# A helical minibinder against a CHAP domain

The starting design is a 93-residue helical minibinder that lays its first helix across a largely nonpolar face of a CHAP domain-containing protein from Eubacterium ventriosum. Its second helix touches the edge of that face.

Target sequence: MERNSGKAFDCSSLAYYAWKSAGVDILFGGGTTAAAEAEGLKYKTVKEENLQPGDLIFYSYTTNGRYKNISHVGIYVGNGKMVEAVDEAHGVCLGNYHNGGLVMICRPKK

Starting binder: SSSRESKYIALAFAVNILMNHIEVKEEKVSDKSKDKLNDKLAEIIMEATPENLDEQKDKIAKEIKKTPGLSKKSKEELSSNLVKKLEKFIKEQ

In silico complex, binder last:
């Protein structure tokens, strides 16, 4: 929790700062939405069968007019699990990887 | 809540730091060794509390040190970075 600071991660900012902490800037995708991140990473896709920890998993849960209607991103952490910022009320959670609404999986390049 | 949330954030950061370091430094760590280290780090991070933090930091360093395929320099850099991130997210408000 950003505690009483009033700062919290949304899904795209979690992805951005997690990869920035590893020295990778994924802002090519515009930096403000999951869809912008996916668009910047569109040439860095991997197949679901090759999923590995650190991969970004992009979902579409709505028709929003953005790149591929992407509305959410999670970070794969191994063993069928991903970390994601669900929403302001739920915060950051450890959940299961799933392919319902799956659009693309990206491995930000070094 | 926020303590669980902090551990999930630390886990996401840790997997990114680990996997990208191995790739960028071209370390010859097998897929099996990467998976094993990732699993061990996840366990250590998910059990971390402010009270056991020093112990968990030592465990991180130990698991990295014994991982085949990491250079001595990479072991030092990864241990330092991962330990700092765990401390940041477990102790900071």
């Amino acid at each position: 929790m950003e505690r009483n600071s009033g700062k919290a991660f949304d899904c795209s900012s979690l992805a951005y700062y997690a990869w920035k902490s590893a020295g990778v800037d994924i802002l090519f995708g515009g930096g403000t939405t999951a869809a912008a991140e996916a668009e910047g990473l569109k040439y860095k896709t991997v197949k679901e069968e090759n999923l590995q920890p650190g991969d970004l998993i992009f979902y579409s849960y709505t028709t929003n007019g953005r790149y591929k209607n992407i509305s959410h991103v999670g970070i794969y952490v191994g063993n069928g699990k991903m970390v994601e910022a669900v929403d302001e009320a739920h915060g950051v959670c450890l959940g299961n990887y799933h392919n319902g609404g799956l659009v693309m999986i990206c491995r930000p390049k070094k | 809540s926020s303590s669980r949330e902090s551990k999930y954030i630390a886990l996401a950061f840790a997997v990114n730091i680990l996997m990208n370091h191995i790739e960028v430094k071209e370390e010859k760590v097998s897929d099996k060794s990467k998976d094993k280290l990732n699993d061990k780090l996840a366990e250590i991070i998910m059990e971390a509390t402010p009270e056991n933090l020093d112990e968990q930091k030592d465990k991180i360093a130990k698991e990295i040190k014994k991982t085949p395929g990491l250079s001595k320099k990479s072991k030092e850099e990864l241990s330092s970075n991962l330990v700092k991130k765990l401390e940041k997210f477990i102790k900071e408000q």

The binder's Y8 and I9 rest around the target's V92, while binder residues 11 to 20 run over a surface that includes target A18, W19, A22, P53 and V77. From the second helix, N38 and D39 hydrogen-bond to the target's V77 backbone and N79, respectively. All structures here, and all verdicts on whether a swap helps or hurts binding, come from computation rather than experiment.

## The middle of the first helix

What happens when L11A, N16D and E23R are made together? The binder's L11 packs on target V77, N16 touches target A18 and W19 and bonds to the A18 backbone, and E23 grazes target K109 and K110. Predicted affinity is far lower, and no reliable pose emerges. Lost packing, a buried charge or arginine beside lysines could each contribute.

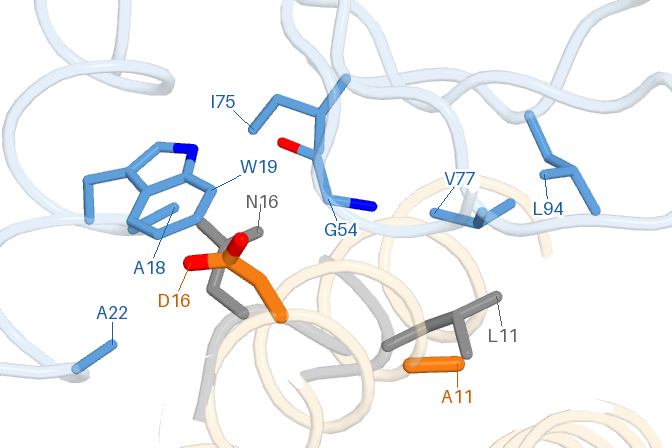
N16D and L11A laid onto the earlier pose near target A18, W19 and V77, with old side chains gray, new ones orange and target residues blue. Here and below, any dashes link polar atoms that lie close in one sampled model; a bond that most other predictions lack is treated as absent in the text.

How about I9F, L11F and F13D? The binder's I9 sits on target F9, L14 and V92, L11 on target V77, and F13 on target Y17, A18 and S21. The modelled interface deteriorates sharply, leaving the binder without a dependable placement. The new rings may crowd the surface, though no swap is isolated here.

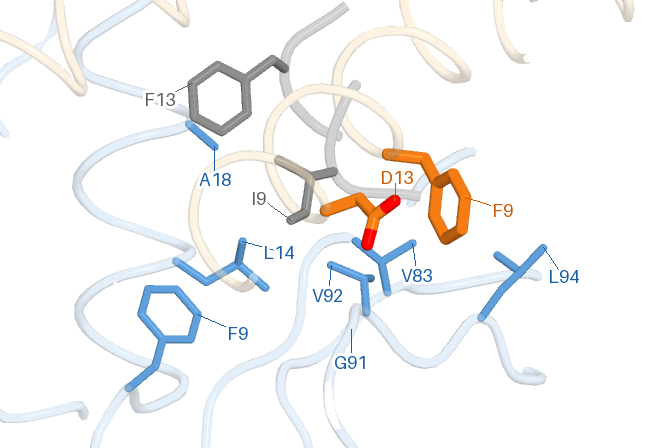
I9F and F13D near target F9, L14, A18 and V92.

## The fourth helix

Does S79T matter, when the binder's S79 has no lasting contact with the target? Predicted affinity is essentially unchanged. Threonine makes no steady contact either, so the swap is left behind.

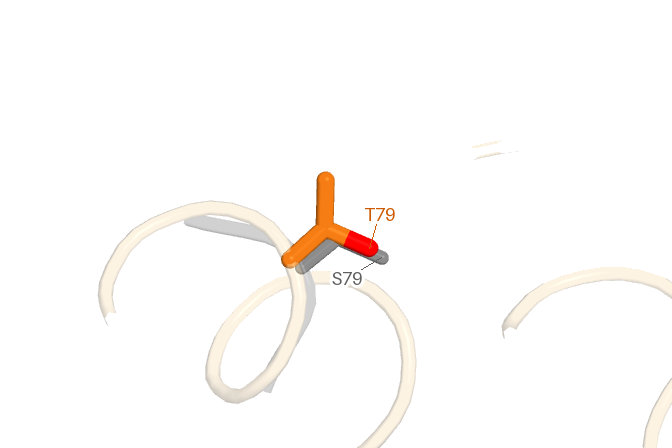
S79T, with no target residue close enough to be drawn.

## The rim of the interface

What does the extra carbon of N20Q do? The binder's N20 packs on target W19 and A22 and hydrogen-bonds to the A22 backbone. The swap is predicted to boost binding, and this becomes the best design so far. Glutamine gives up the hydrogen bond but also reaches target V24, and the wider packing may outweigh the loss.

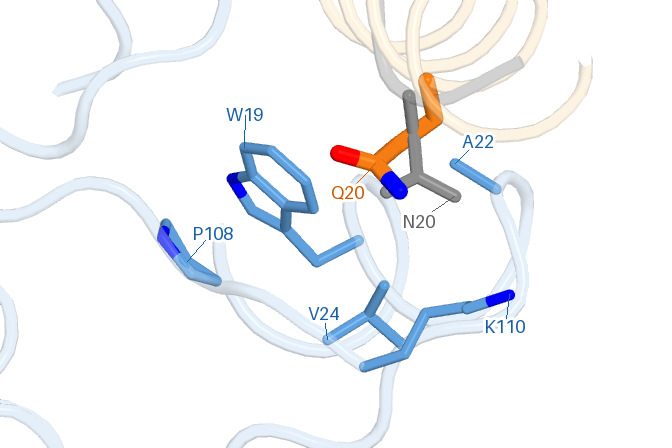
N20Q beside target W19, A22 and V24.

And N38V, where the binder's asparagine touches target P53 and bonds to the backbone of target V77? The modelled interface holds about level, and the swap is not kept. Valine still packs on P53 without the hydrogen bond, which suggests that bond is dispensable.

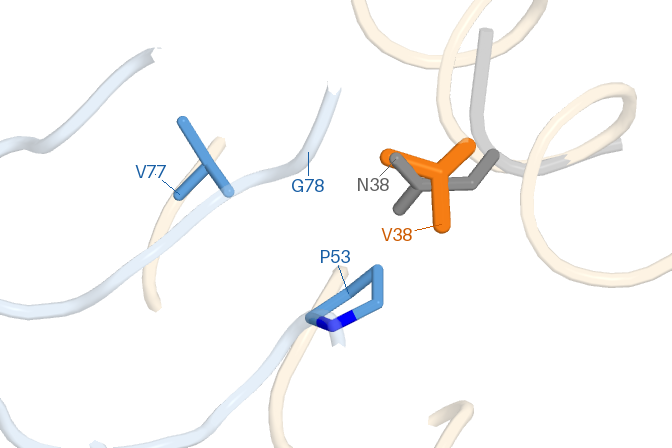
N38V beside target P53 and V77.

Next door, what comes of D39T, given that the binder's D39 hydrogen-bonds to target N79? This variant is expected to be a much weaker binder. Threonine still bonds to N79, but the pose shifts, separating binder E5 from target G91 and breaking binder N38's bond to target V77. Aspartate's shape or charge may help position the helix in a way that a hydrogen bond alone cannot.

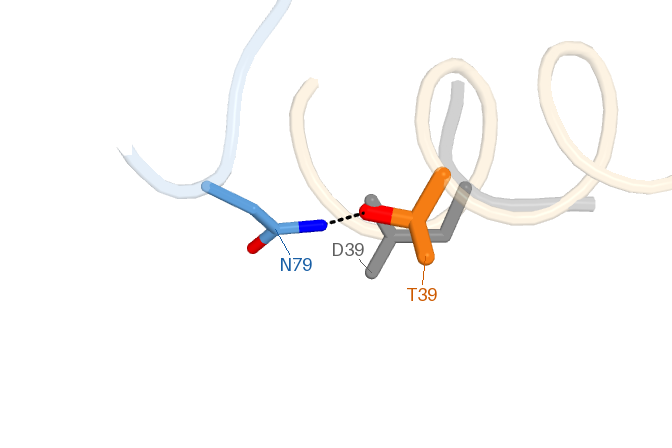
D39T beside target N79.

## Along the first helix

What follows from V15L, I17F and K25D? The binder's V15 lies on target P53 and V77, I17 skims target S21 and A22, and K25 has no steady partner. Predicted affinity is much lower, with no trustworthy pose. Larger side chains at 15 and 17 might keep the helix from seating, but their effects cannot be separated.

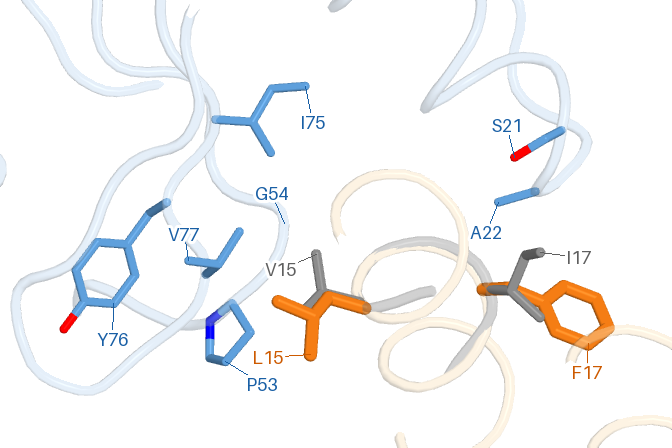
V15L and I17F laid onto the earlier pose near target S21, A22, P53 and V77.

Suppose Q20N is combined with V24E and K25R: what then? The binder's Q20 touches target W19, A22 and V24, its own V24 brushes target K110, and K25 makes no regular contact. The combination is predicted to diminish binding. Binder N20 regains its bond to target A22 but loses target V24, E24 forms a salt bridge with target K109, and R25 finds no partner. Undoing N20Q may account for the decline, though it is not tested alone.

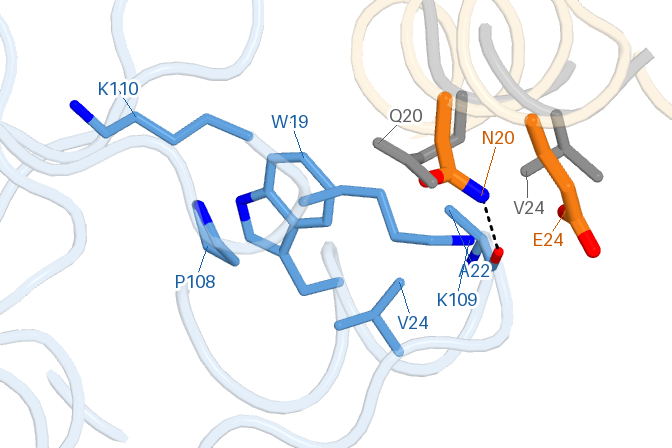
Q20N and V24E near target W19, A22, V24 and K109.

What does L11F do by itself, replacing the leucine on target V77? The modelled interface deteriorates greatly. The ring still touches V77, and binder D35 gains a backbone hydrogen bond to target N79. However, binder M19 loses target Q52, and both N38 and D39 lose their hydrogen bonds to the target. Phenylalanine may be bulky enough to disturb the neighbouring helix, and could have contributed to the earlier result with I9F and F13D.

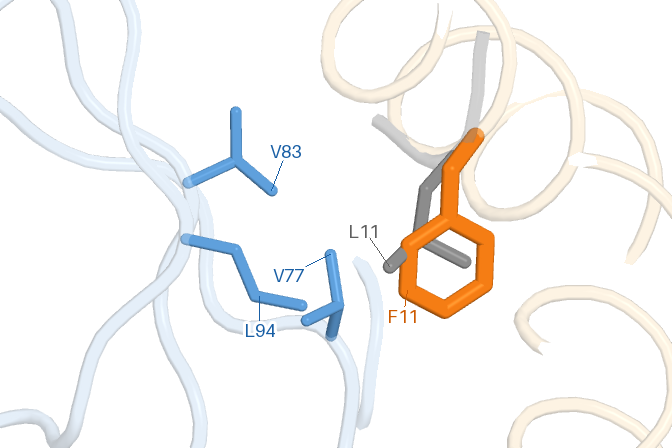
L11F near target V77, V83 and L94.

How do V15L, M19F and V24Q fare together? The binder's V15 rests on target P53 and V77, M19 on target Q52 and P53, and V24 just reaches target K110. The variant is expected to be a far weaker binder. The pose moves: binder L15 now meets target F9 and Y17, F19 meets target F9, and Q24 has no steady contact. Added bulk over target P53 plausibly displaces the helix, although V15L has only been seen with other swaps.

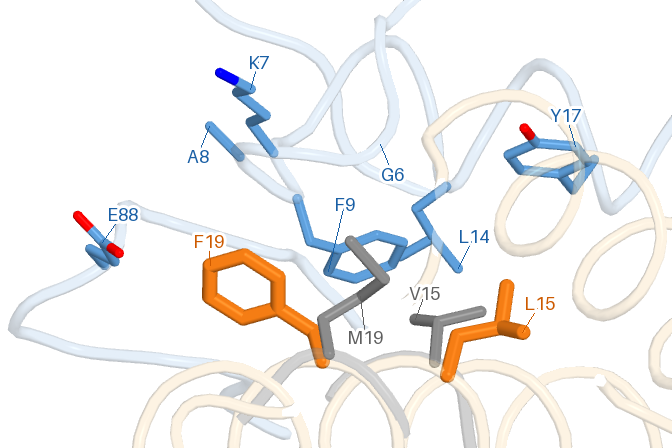
V15L and M19F near target F9 and Y17, with the old binder laid onto the new pose.

What about V24E alone, at the binder valine that grazes target K110? Predicted affinity stays about the same, and the swap is not adopted. Glutamate packs against K110 and forms a salt bridge with it, while binder N38 loses its bond to target V77. An exposed ion pair may gain little because water competes for both charges.

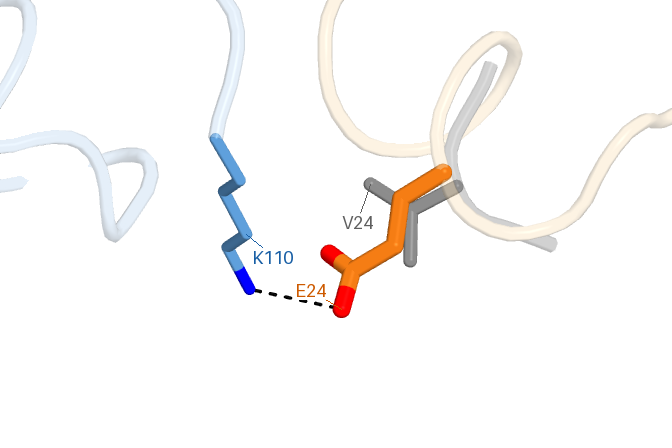
V24E beside target K110.

## Contacts from several helices

Where do M19L, D39I and E92P lead? The binder's M19 packs on target Q52 and P53, D39 bonds to target N79, and E92 barely reaches target K7. Together they are predicted to diminish binding severely, and no credible pose remains. Isoleucine cannot replace aspartate's side-chain hydrogen bond, and proline can disrupt a helix, but the blame cannot be assigned.

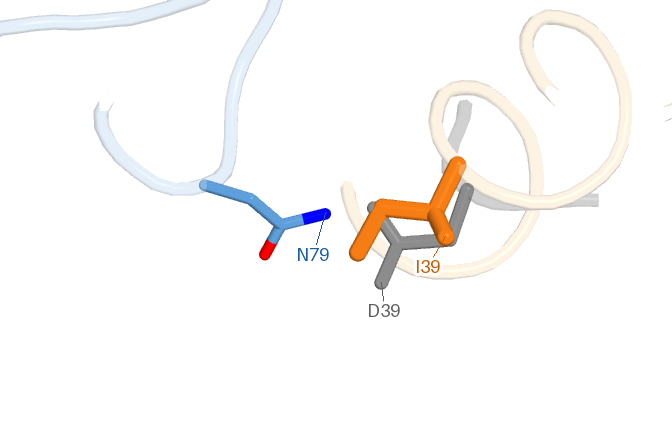
D39I laid onto the earlier pose beside target N79.

What if N16S accompanies Q20N and V24E? The binder's N16 touches target A18 and W19 and bonds to the A18 backbone, Q20 covers target W19, A22 and V24, and the binder's V24 skims target K110. Predicted affinity is higher, and all three swaps are carried forward as the best design so far.

Binder S16 keeps the packing and now hydrogen-bonds to target W19, N20 bonds to target A22 again, and E24 pairs with target K110. Binder I17 also settles onto target S21, while N38's bond to target V77 disappears. Since Q20N and V24E did not help alongside K25R, the smaller serine is a plausible source of the gain, perhaps by letting the helix sit closer. It is never tested alone, however.

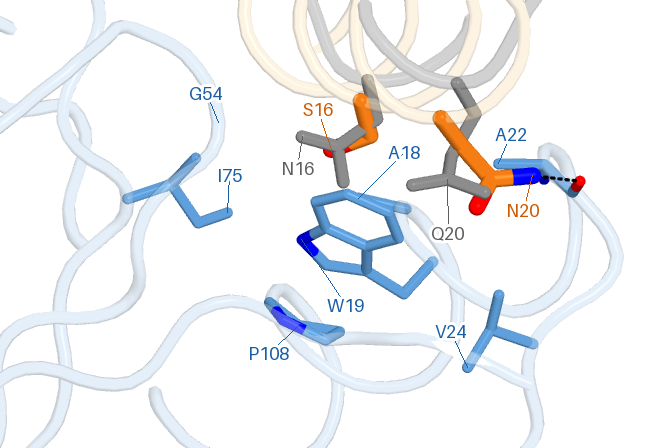
N16S and Q20N near target A18, W19 and A22.

Does removing a charge with D35N change anything, where the binder only brushes target P53? The modelled interface is about as good as before, and D35 stays. Asparagine touches P53 just as lightly. Binder V15 picks up target G54 and N38 recovers its bond to target V77, apparently to little effect.

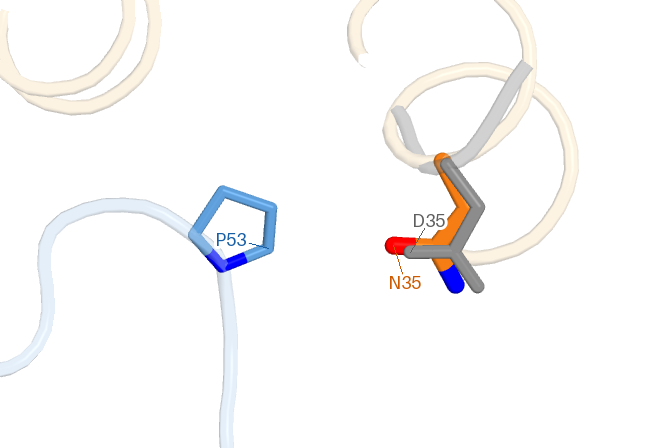
D35N beside target P53.

## The first helix over target A18 and S21

What is the effect of A12P, F13Y and I17Y? The binder's A12 touches target V83, F13 spans target F9, Y17, A18 and S21, and I17 lies on target S21 and A22. This variant is expected to be a weaker binder. Binder P12 adds target I75, but Y13 loses target F9, Y17 barely meets target A22, and S16 trades its bond to target W19 for one to the A18 backbone. Proline may distort the helix, or the tyrosines may fit less well.

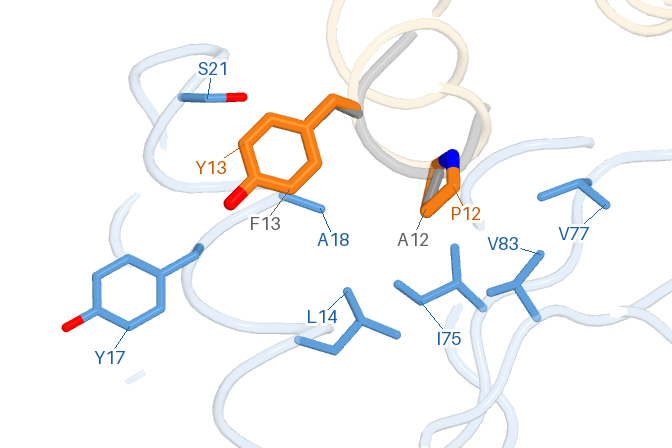
F13Y and A12P near target Y17, A18, S21, I75 and V83.

And what of L11H, F13E and E23N? The binder's L11 packs on target V77, F13 covers target F9, Y17, A18 and S21, and E23 grazes target K109. Predicted affinity is little changed, and these swaps are not kept. Binder H11 stays on V77, E13 retains only A18 and S21, and N23 brushes target Q52 and R107. The binder's S16 hydrogen bond and E24 salt bridge both vanish. The contacts do not explain why such losses are tolerated.

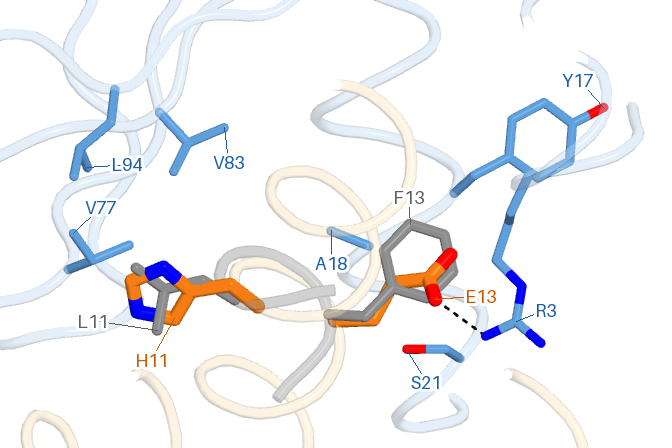
F13E and L11H near target A18, S21 and V77.

## What the target asks of a binder

The best design overall comes from the N16S, Q20N and V24E variant. Because position 20 has returned to asparagine, it differs from the start only by N16S and V24E, yet it is predicted to bind far better, with a confidently modelled interface.

Final binder: SSSRESKYIALAFAVSILMNHIEEKEEKVSDKSKDKLNDKLAEIIMEATPENLDEQKDKIAKEIKKTPGLSKKSKEELSSNLVKKLEKFIKEQ

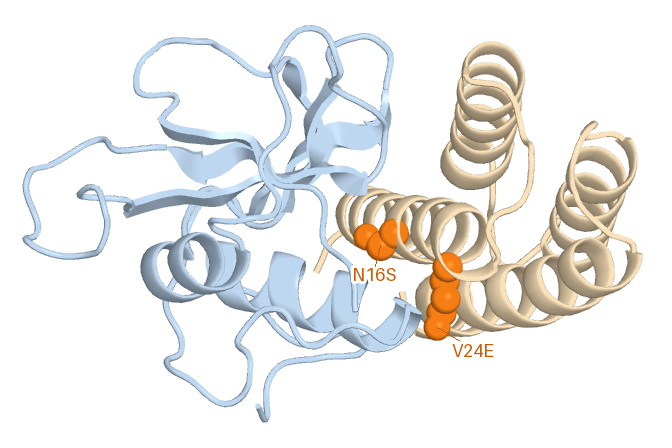
The final complex, with the target pale blue, the binder pale orange and side chains that differ from the start as orange spheres.

The predictions favor a first helix that lies close to the target. Binder E5, Y8 and I9 hold the region around target V92, a small A12 sits on target V83, and moderately sized nonpolar L11, V15 and M19 cover target V77 and P53. Binder F13 and I17 pack around target S21, although one combination tolerates glutamate at 13 and histidine at 11.

Near target W19 and A22, the favored pairing is a small polar serine at binder position 16 and an amide at 20. Glutamate at 24 can meet target K110 but adds little alone. On the second helix, the predictions favor keeping D39 opposite target N79, while positions 35 and 38 accept some change. They argue against phenylalanine at 11 and threonine at 39 and, less certainly because the swaps came in groups, against extra bulk at 15, 17 or 19 and proline within the helices.